# Editing a minibinder against DsbA from Baekduia soli

The binder covers a surface formed by one face of a helix and several neighbouring loops on disulfide bond formation protein DsbA from Baekduia soli. The site combines hydrophobic side chains, exposed backbone and basic residues. Every structure and outcome described here is computed, and none comes from an experiment.

Target sequence: MCTGYGPRTPVDEPRTLTSAPLPGLRDDDHVRGTGELVVMYGDFSCPRCAVVALELAHGGDRVAFRHFALKARHPRAVALARAAEAAALQDAFWAFHDALFSDQGHIDDPHLWQRCATLGLDVARFDADRRSDAVARRVARDLQEGMRAGVTATPALLRPR

Starting binder, 79 residues: QEEEEEKRALIARLRKKGLSKAAIEWFIAAARRIMRQPRRSGGASAEEVREEFEILFILAIEFDEEIKDDEERERRRRQ

In silico complex, binder last:
Amino acid sequence: MCTGYGPRTPVDEPRTLTSAPLPGLRDDDHVRGTGELVVMYGDFSCPRCAVVALELAHGGDRVAFRHFALKARHPRAVALARAAEAAALQDAFWAFHDALFSDQGHIDDPHLWQRCATLGLDVARFDADRRSDAVARRVARDLQEGMRAGVTATPALLRPR
Amino acid sequence: QEEEEEKRALIARLRKKGLSKAAIEWFIAAARRIMRQPRRSGGASAEEVREEFEILFILAIEFDEEIKDDEERERRRRQ
Repeated sequence: MCTGYGPRTPVDEPRTLTSAPLPGLRDDDHVRGTGELVVMYGDFSCPRCAVVALELAHGGDRVAFRHFALKARHPRAVALARAAEAAALQDAFWAFHDALFSDQGHIDDPHLWQRCATLGLDVARFDADRRSDAVARRVARDLQEGMRAGVTATPALLRPR
Repeated sequence: QEEEEEKRALIARLRKKGLSKAAIEWFIAAARRIMRQPRRSGGASAEEVREEFEILFILAIEFDEEIKDDEERERRRRQ
């Protein structure tokens, strides 16, 4: 659990991790890699999510990433999820995803703009899109879907049987 | 028993705050999952469970806020 509240659990624990039936892929899921699919519910402010997401990336695992962002857990969680979706509208979801998880100490707006510039993104468009209702709806959908699937903490990994 | 009473008290508080059915159901499911889990230290304490319930209570409130915000966005989009 990536909350930082109290000593109840290790940061990243898989109390929500189960051997569940394969979650359905959607046409708009962010997917990369090859092999058996893992669906990850994650939060860009969560230190354990960074470890797991980068391990999956290094292994080349086939991953669908979905947001599970709550401000009470991490103050920037929702803003970062929306930023990644804004980058996704310019075909840069995974590049932005990896940049965020590789450096969780630099998640304020000036650094987000710098990452956009480094990736060659249109910064004005990024800034408008991350505030858009469309991005907000996408992030909210992932949260609601994750909660209905029983996710209570991040990271949560769902695998086909 | 003490844990069950604390859970019921928190549910009552969430209902009094007017949380949506979905947010309350999520809290109930999450609290039950915590109650069923083995403790990592080899012995559960009422304090550890209470702390986890307080975190879930805050998260349920935020979840409810997001549900309501999303419903309002959908209402505006359909108009």

From the binder's second helix, W26 lies against target M147 and T152 and hydrogen-bonds to the backbone of V151. The third helix runs from the target's L70–R73 loop to its helical face around A140 and Q144.

1. For the A30→L variant, the predicted strength of binding shrinks sharply. In the second helix, binder A30 sits against target T152, and with leucine the binder cannot be placed reliably. The gap probably has room only for a small side chain, and the starting design remains the running best.

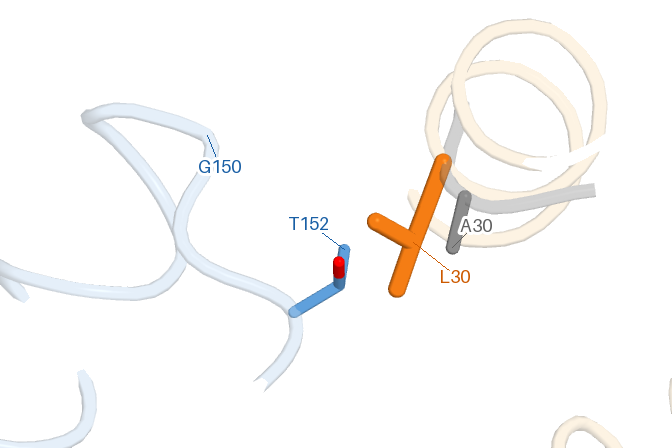
A30→L laid onto the earlier pose, with the old side chain gray, the new one orange, and target G150 and T152 blue. Dashes in these pictures mark polar contacts in a single prediction; the text counts only contacts that most of the models share.

2. The model suggests that R76→N leaves affinity about where it was, so the edit is not kept. Near the end of the third helix, binder R76 forms a salt bridge with target D133, whereas the shorter, neutral asparagine finds no lasting partner. That bridge appears dispensable.

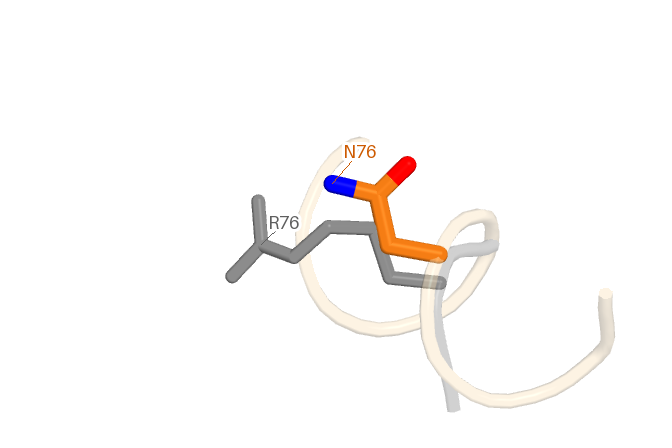
R76→N, with the old binder laid onto the new pose and no target residue near enough to draw.

3. The E74→D variant's predicted affinity probably stays level with the running best. Either acid at this third-helix position only grazes target R137, which may be why length matters little. Binder R77 gains contact with R137 to no evident benefit, and E74 stays.

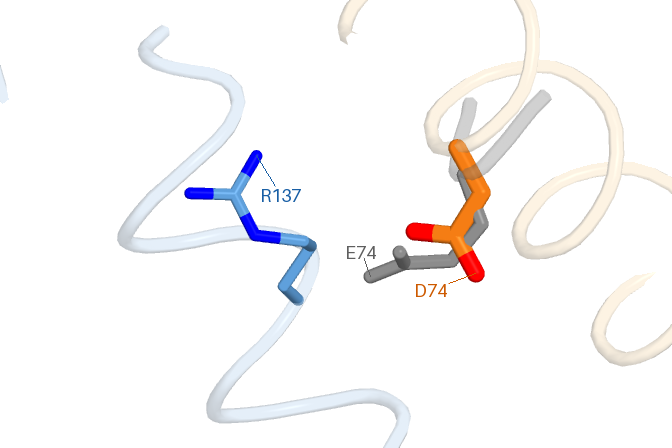
E74→D beside target R137, with the old binder laid onto the new pose.

4. Modelling of L59→M against the target places it above the running best. Leucine in the third helix meets target L70 and R73, and methionine also reaches A72. Its longer, flexible chain may fit this loop more closely. Elsewhere, binder W26 gains target F68, binder I58 meets A72, and binder E52 forms a salt bridge with target R73. The edit is carried forward.

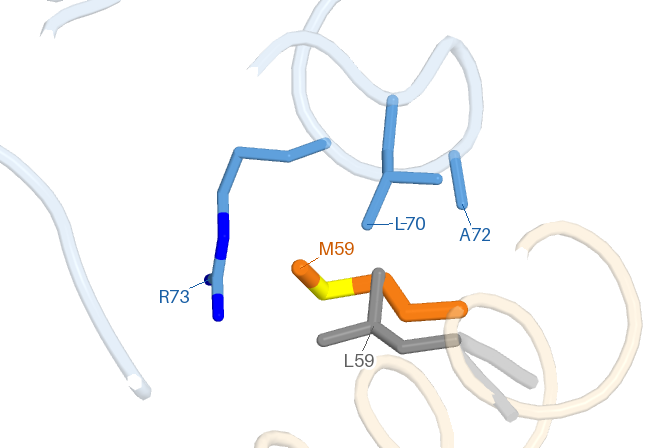
L59→M with target L70, A72 and R73.

5. With W26→M, A30→Q, E62→V and R76→H, predicted binding weakens greatly, and no dependable complex emerges. The edits remove the ring that hydrogen-bonds to target V151, enlarge the residue facing T152, and take away the acid that binds the backbone of K71 and A72. Any of these could be responsible, while losing binder R76 seems less important given design 2.

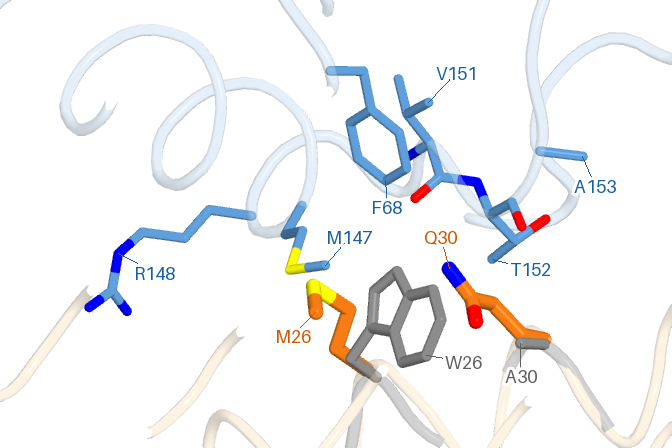
W26→M and A30→Q laid onto the earlier pose, near target F68, M147, V151 and T152.

6. The model suggests that E62→R with F63→Y leaves affinity far lower than before. The binder's placement becomes uncertain. In its third helix, arginine reverses the charge beside target K71, while tyrosine adds a hydroxyl to a ring nestled among target L143, Q144 and M147. The two effects cannot be separated.

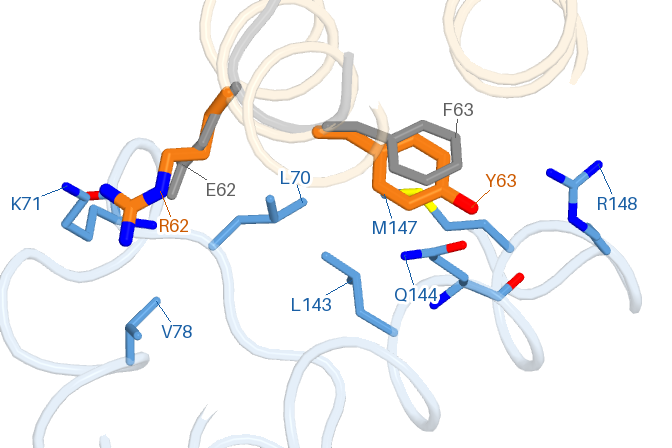
E62→R and F63→Y laid onto the earlier pose, near target L70, K71, L143 and M147.

7. With L56→Y and I67→L, predicted affinity probably rises above the running best. Both sit in the third helix. Tyrosine keeps a light contact with target R73 and also brushes T152, while position 67 rests on target Q144 as before. These small differences do not clearly explain the gain or assign it to either edit. Both are carried forward.

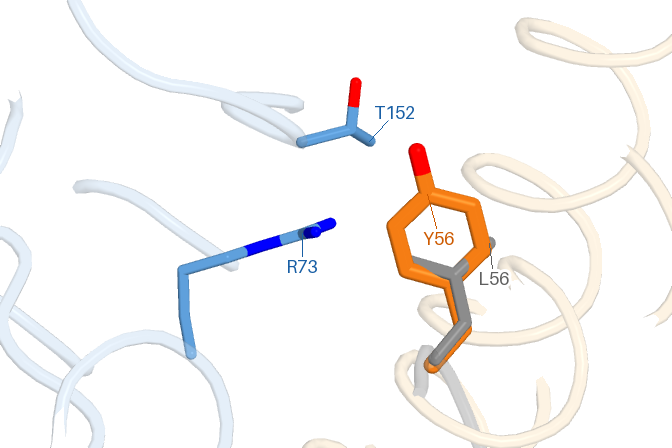
L56→Y with target R73 and T152.

8. Modelling places the design with E62→M and R73→W far below the running best, without a reliable binding arrangement. Methionine cannot reproduce glutamate's hydrogen bonds to the target loop. Tryptophan puts a bulky ring late in the third helix, where binder R73 lay along target D133, A136 and R137, and may add to the loss.

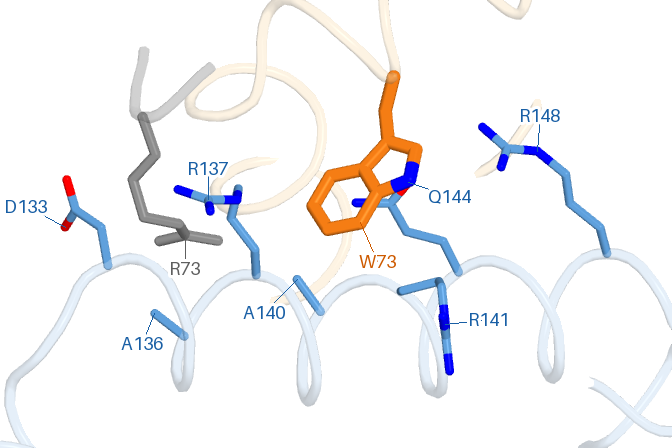
Binder R73→W laid onto the earlier pose, near target D133, A136 and R137.

9. For the variant with E52→S and R73→Y, the predicted strength of binding shrinks. Serine, in the third helix, gives up the salt bridge to target R73, and tyrosine retains only target R137. The binder shifts, losing contacts that include those from its F63 to target L143 and its D70 to target Q144. Either edit could be unsettling the helix.

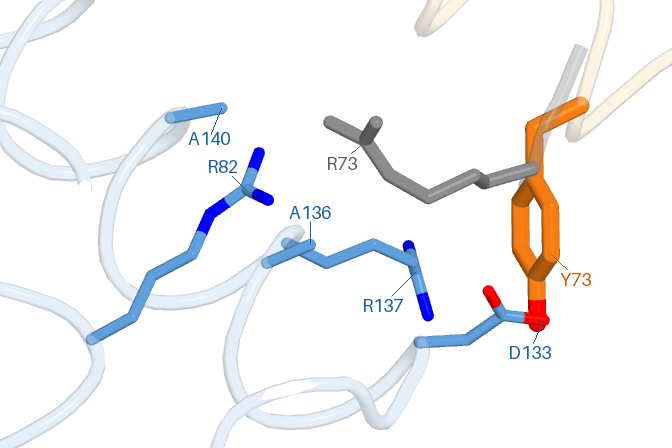
Binder R73→Y with target R82, D133, A136 and R137.

10. The model suggests that D70→E leaves affinity lower than before. Aspartate in the third helix touches target A140 and hydrogen-bonds to Q144, whereas glutamate merely skims R137 and Q144. Binder F63 also loses target L143. Since the charge is unchanged, the extra length is the likely difficulty.

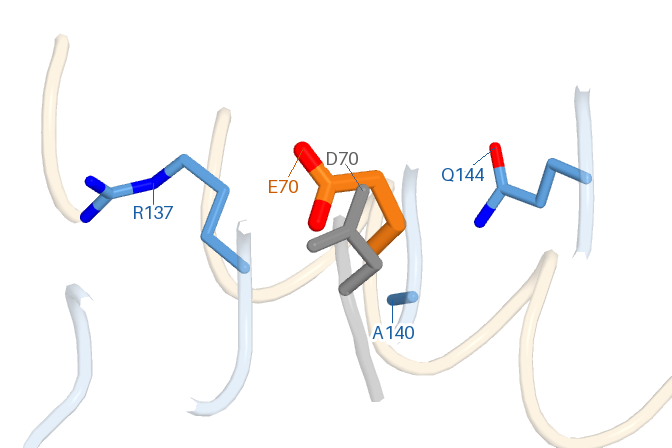
D70→E with target R137, A140 and Q144.

11. With W26→H, I55→M, I58→E and E62→Y, predicted affinity probably sinks far below the running best. No trustworthy placement is found. Histidine offers target M147 and T152 a smaller ring, glutamate puts charge where binder I58 met target A72, and tyrosine removes the loop-binding acid. Binder I55 had only marginal contact, and the individual effects are unresolved.

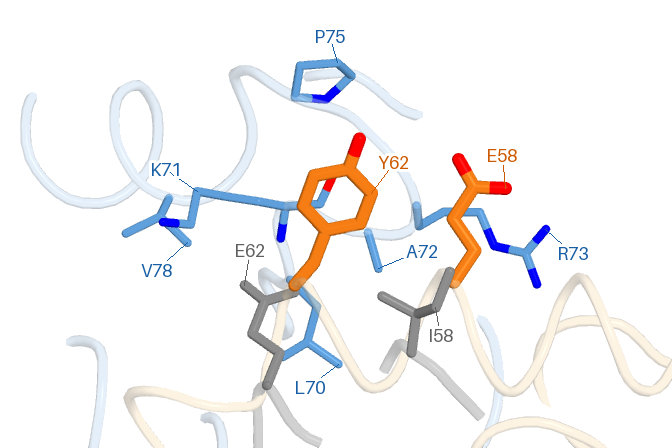
E62→Y and I58→E laid onto the earlier pose, near target L70, K71, A72 and R73.

12. Modelling of A29→R, Q37→E, Y56→F and R77→H places the design level with the running best. From the second helix, R29 reaches target G150 and T152 and hydrogen-bonds to the backbone of M147. Histidine relieves a like-charge pairing with target R137, loop position 37 stays unengaged, and F56 keeps tyrosine's light contacts. The added interactions bring no net gain, for unclear reasons, and the edits are dropped.

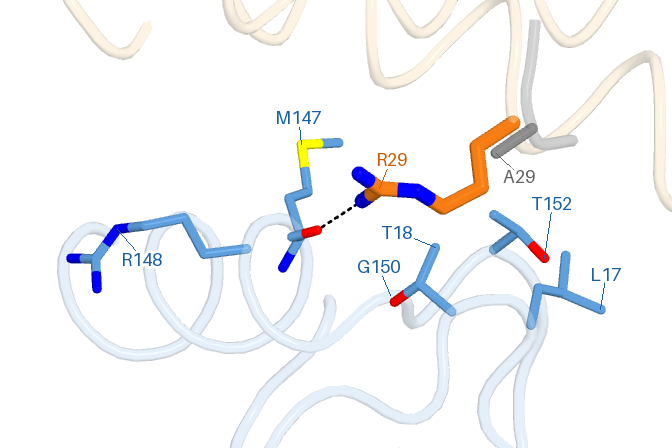
A29→R with target M147, G150 and T152.

13. For the variant with E52→A and I55→K, the predicted strength of binding persists, and the running best is unchanged. Neither new third-helix residue holds the target steadily, so the salt bridge to target R73 disappears. That bridge may be minor, or offset by new contacts from binder R33 to target L17 and binder M59 to target F68.

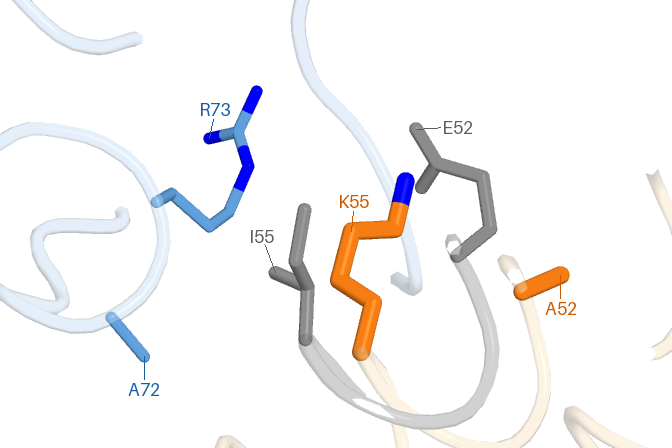
E52→A and I55→K with target A72 and R73.

14. The model suggests that E62→Y alone leaves affinity far lower than before. Glutamate lies against target L70 and K71 and hydrogen-bonds to the backbone of K71 and A72, but tyrosine only brushes K71. The binder shifts, and its F63 loses target L143. A carboxylate can accept hydrogen bonds from adjacent backbone amides, an arrangement that a bulky phenol probably cannot match.

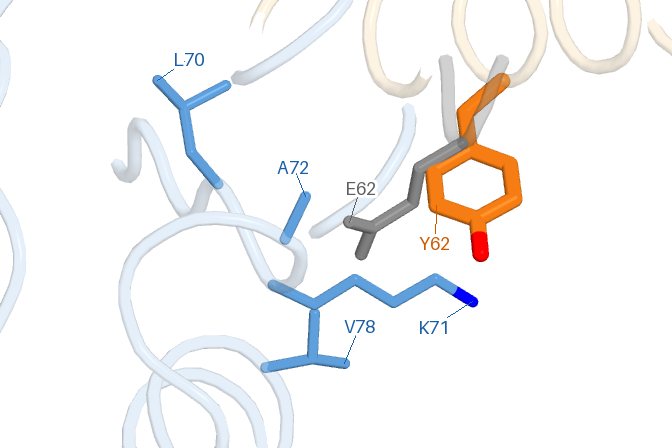
E62→Y with target L70, K71, A72 and V78.

15. With R36→P, F63→W, L67→R and R73→K, predicted affinity probably sinks far below the running best, and the complex is poorly defined. Proline removes a salt bridge to target E13 and may distort the second helix. Tryptophan may crowd target L143 and M147, arginine brings charge beside Q144, and lysine alters the group facing R137. No single cause is isolated.

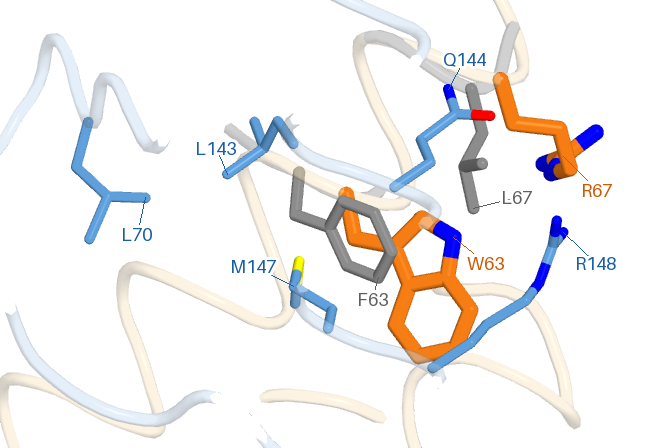
F63→W and L67→R with target L143, Q144, M147 and R148.

16. Modelling of E62→I places it far below the running best, with no credible bound position. Isoleucine offers hydrophobic surface to target L70, but its side chain cannot hydrogen-bond to the backbone of K71 and A72. Together with design 14, this suggests that the loop needs glutamate's polar end.

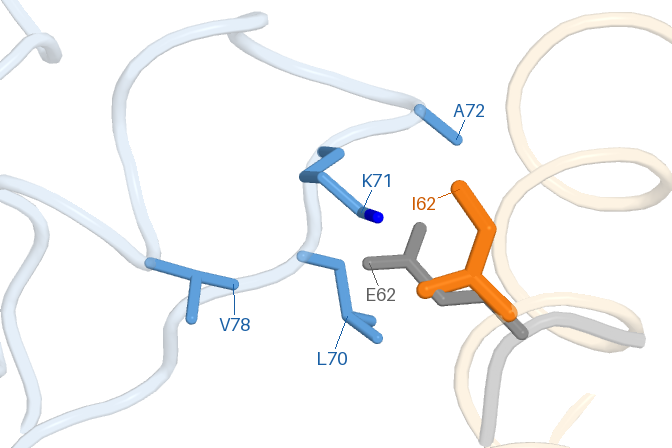
E62→I laid onto the earlier pose, near target L70, K71 and A72.

17. With R32→W, R33→V, R73→K and R76→S, the predicted strength of binding shrinks. In the second helix, W32 trades a like-charge pairing with target R15 for contact with P14, while V33 only grazes T152. Binder K73 and S76 lose their hold around target D133, the binder moves, and its D70 no longer hydrogen-bonds to target Q144. These losses may together outweigh the new contact.

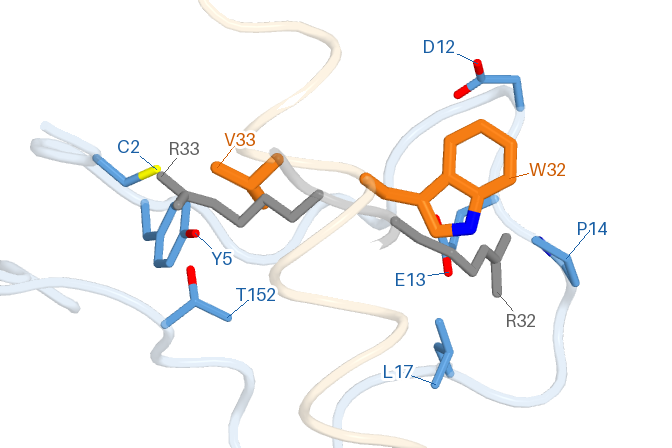
R32→W and R33→V with target E13, P14, L17 and T152.

18. The model suggests that W26→M, I58→D, F63→W and D70→S leave affinity far lower than before. The binder has no well-defined placement. Methionine lacks the ring NH that can bond to target V151, aspartate sets charge against A72, tryptophan adds bulk near L143, and serine may fall short of Q144. Their shares of the loss are unknown.

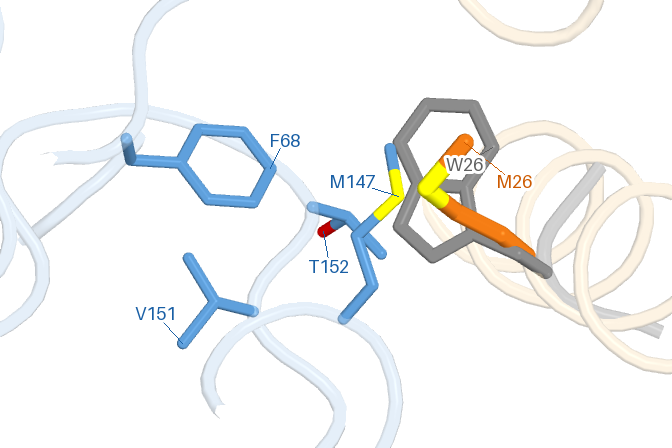
W26→M laid onto the earlier pose, near target F68, M147, V151 and T152.

19. With A29→R, I55→M, E66→V and R73→H, predicted affinity probably rises above the running best. R29 extends across target G150 and T152, and M55 makes firmer contact with target R73. In the third helix, V66 replaces an acid beside the nonpolar target A140 and L143, and also meets Q144. Binder H73 hydrogen-bonds to target R137 and avoids the like charge near R82. All are plausible contributors and all are kept, although binder D70 loses its hydrogen bond and R76 its salt bridge.

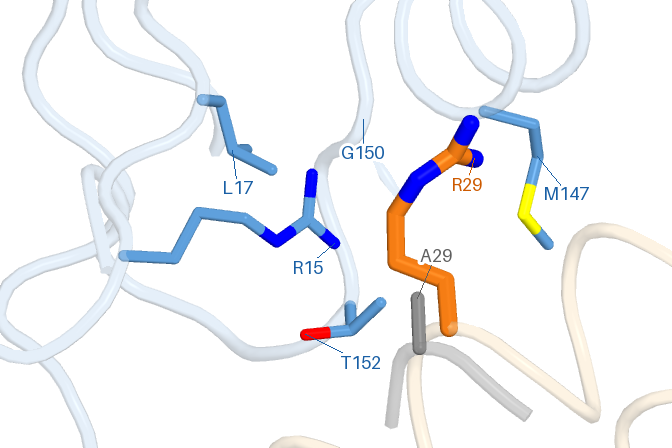
A29→R with target R15, L17, M147, G150 and T152.

Design 19 is the best overall and is predicted to bind far better than the start. It carries A29→R, I55→M, L56→Y, L59→M, E66→V, I67→L and R73→H, and its interface is modelled with confidence. In this complex, binder R33 and Y56 also hydrogen-bond to target T152.

Final binder: QEEEEEKRALIARLRKKGLSKAAIEWFIRAARRIMRQPRRSGGASAEEVREEFEMYFIMAIEFDEVLKDDEEHERRRRQ

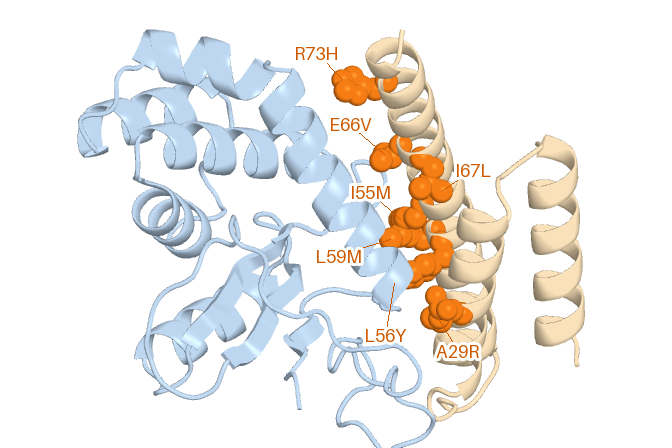
The final complex, with the target pale blue, the binder pale orange and side chains that differ from the start as orange spheres.

The predictions most clearly favor glutamate at binder position 62, facing the backbone of target K71 and A72, since every design that replaces it fares far worse. Single edits also favor a small alanine at 30 against target T152, a flexible methionine at 59 along the L70–R73 loop, and aspartate over glutamate at 70. Binder W26 and F63 supply aromatic contact around target M147 and appear worth retaining, although they are replaced only alongside other edits.

With less certainty, the predictions favor hydrophobic side chains at binder positions 55, 58, 66 and 67, tyrosine at 56, arginine at 29 and histidine at 73. The outlying salt bridges from binder E52 and R76 seem optional. The changes to avoid, as far as the modelling shows, are added bulk at 30, extra length at 70 and, above all, loss of the glutamate at 62.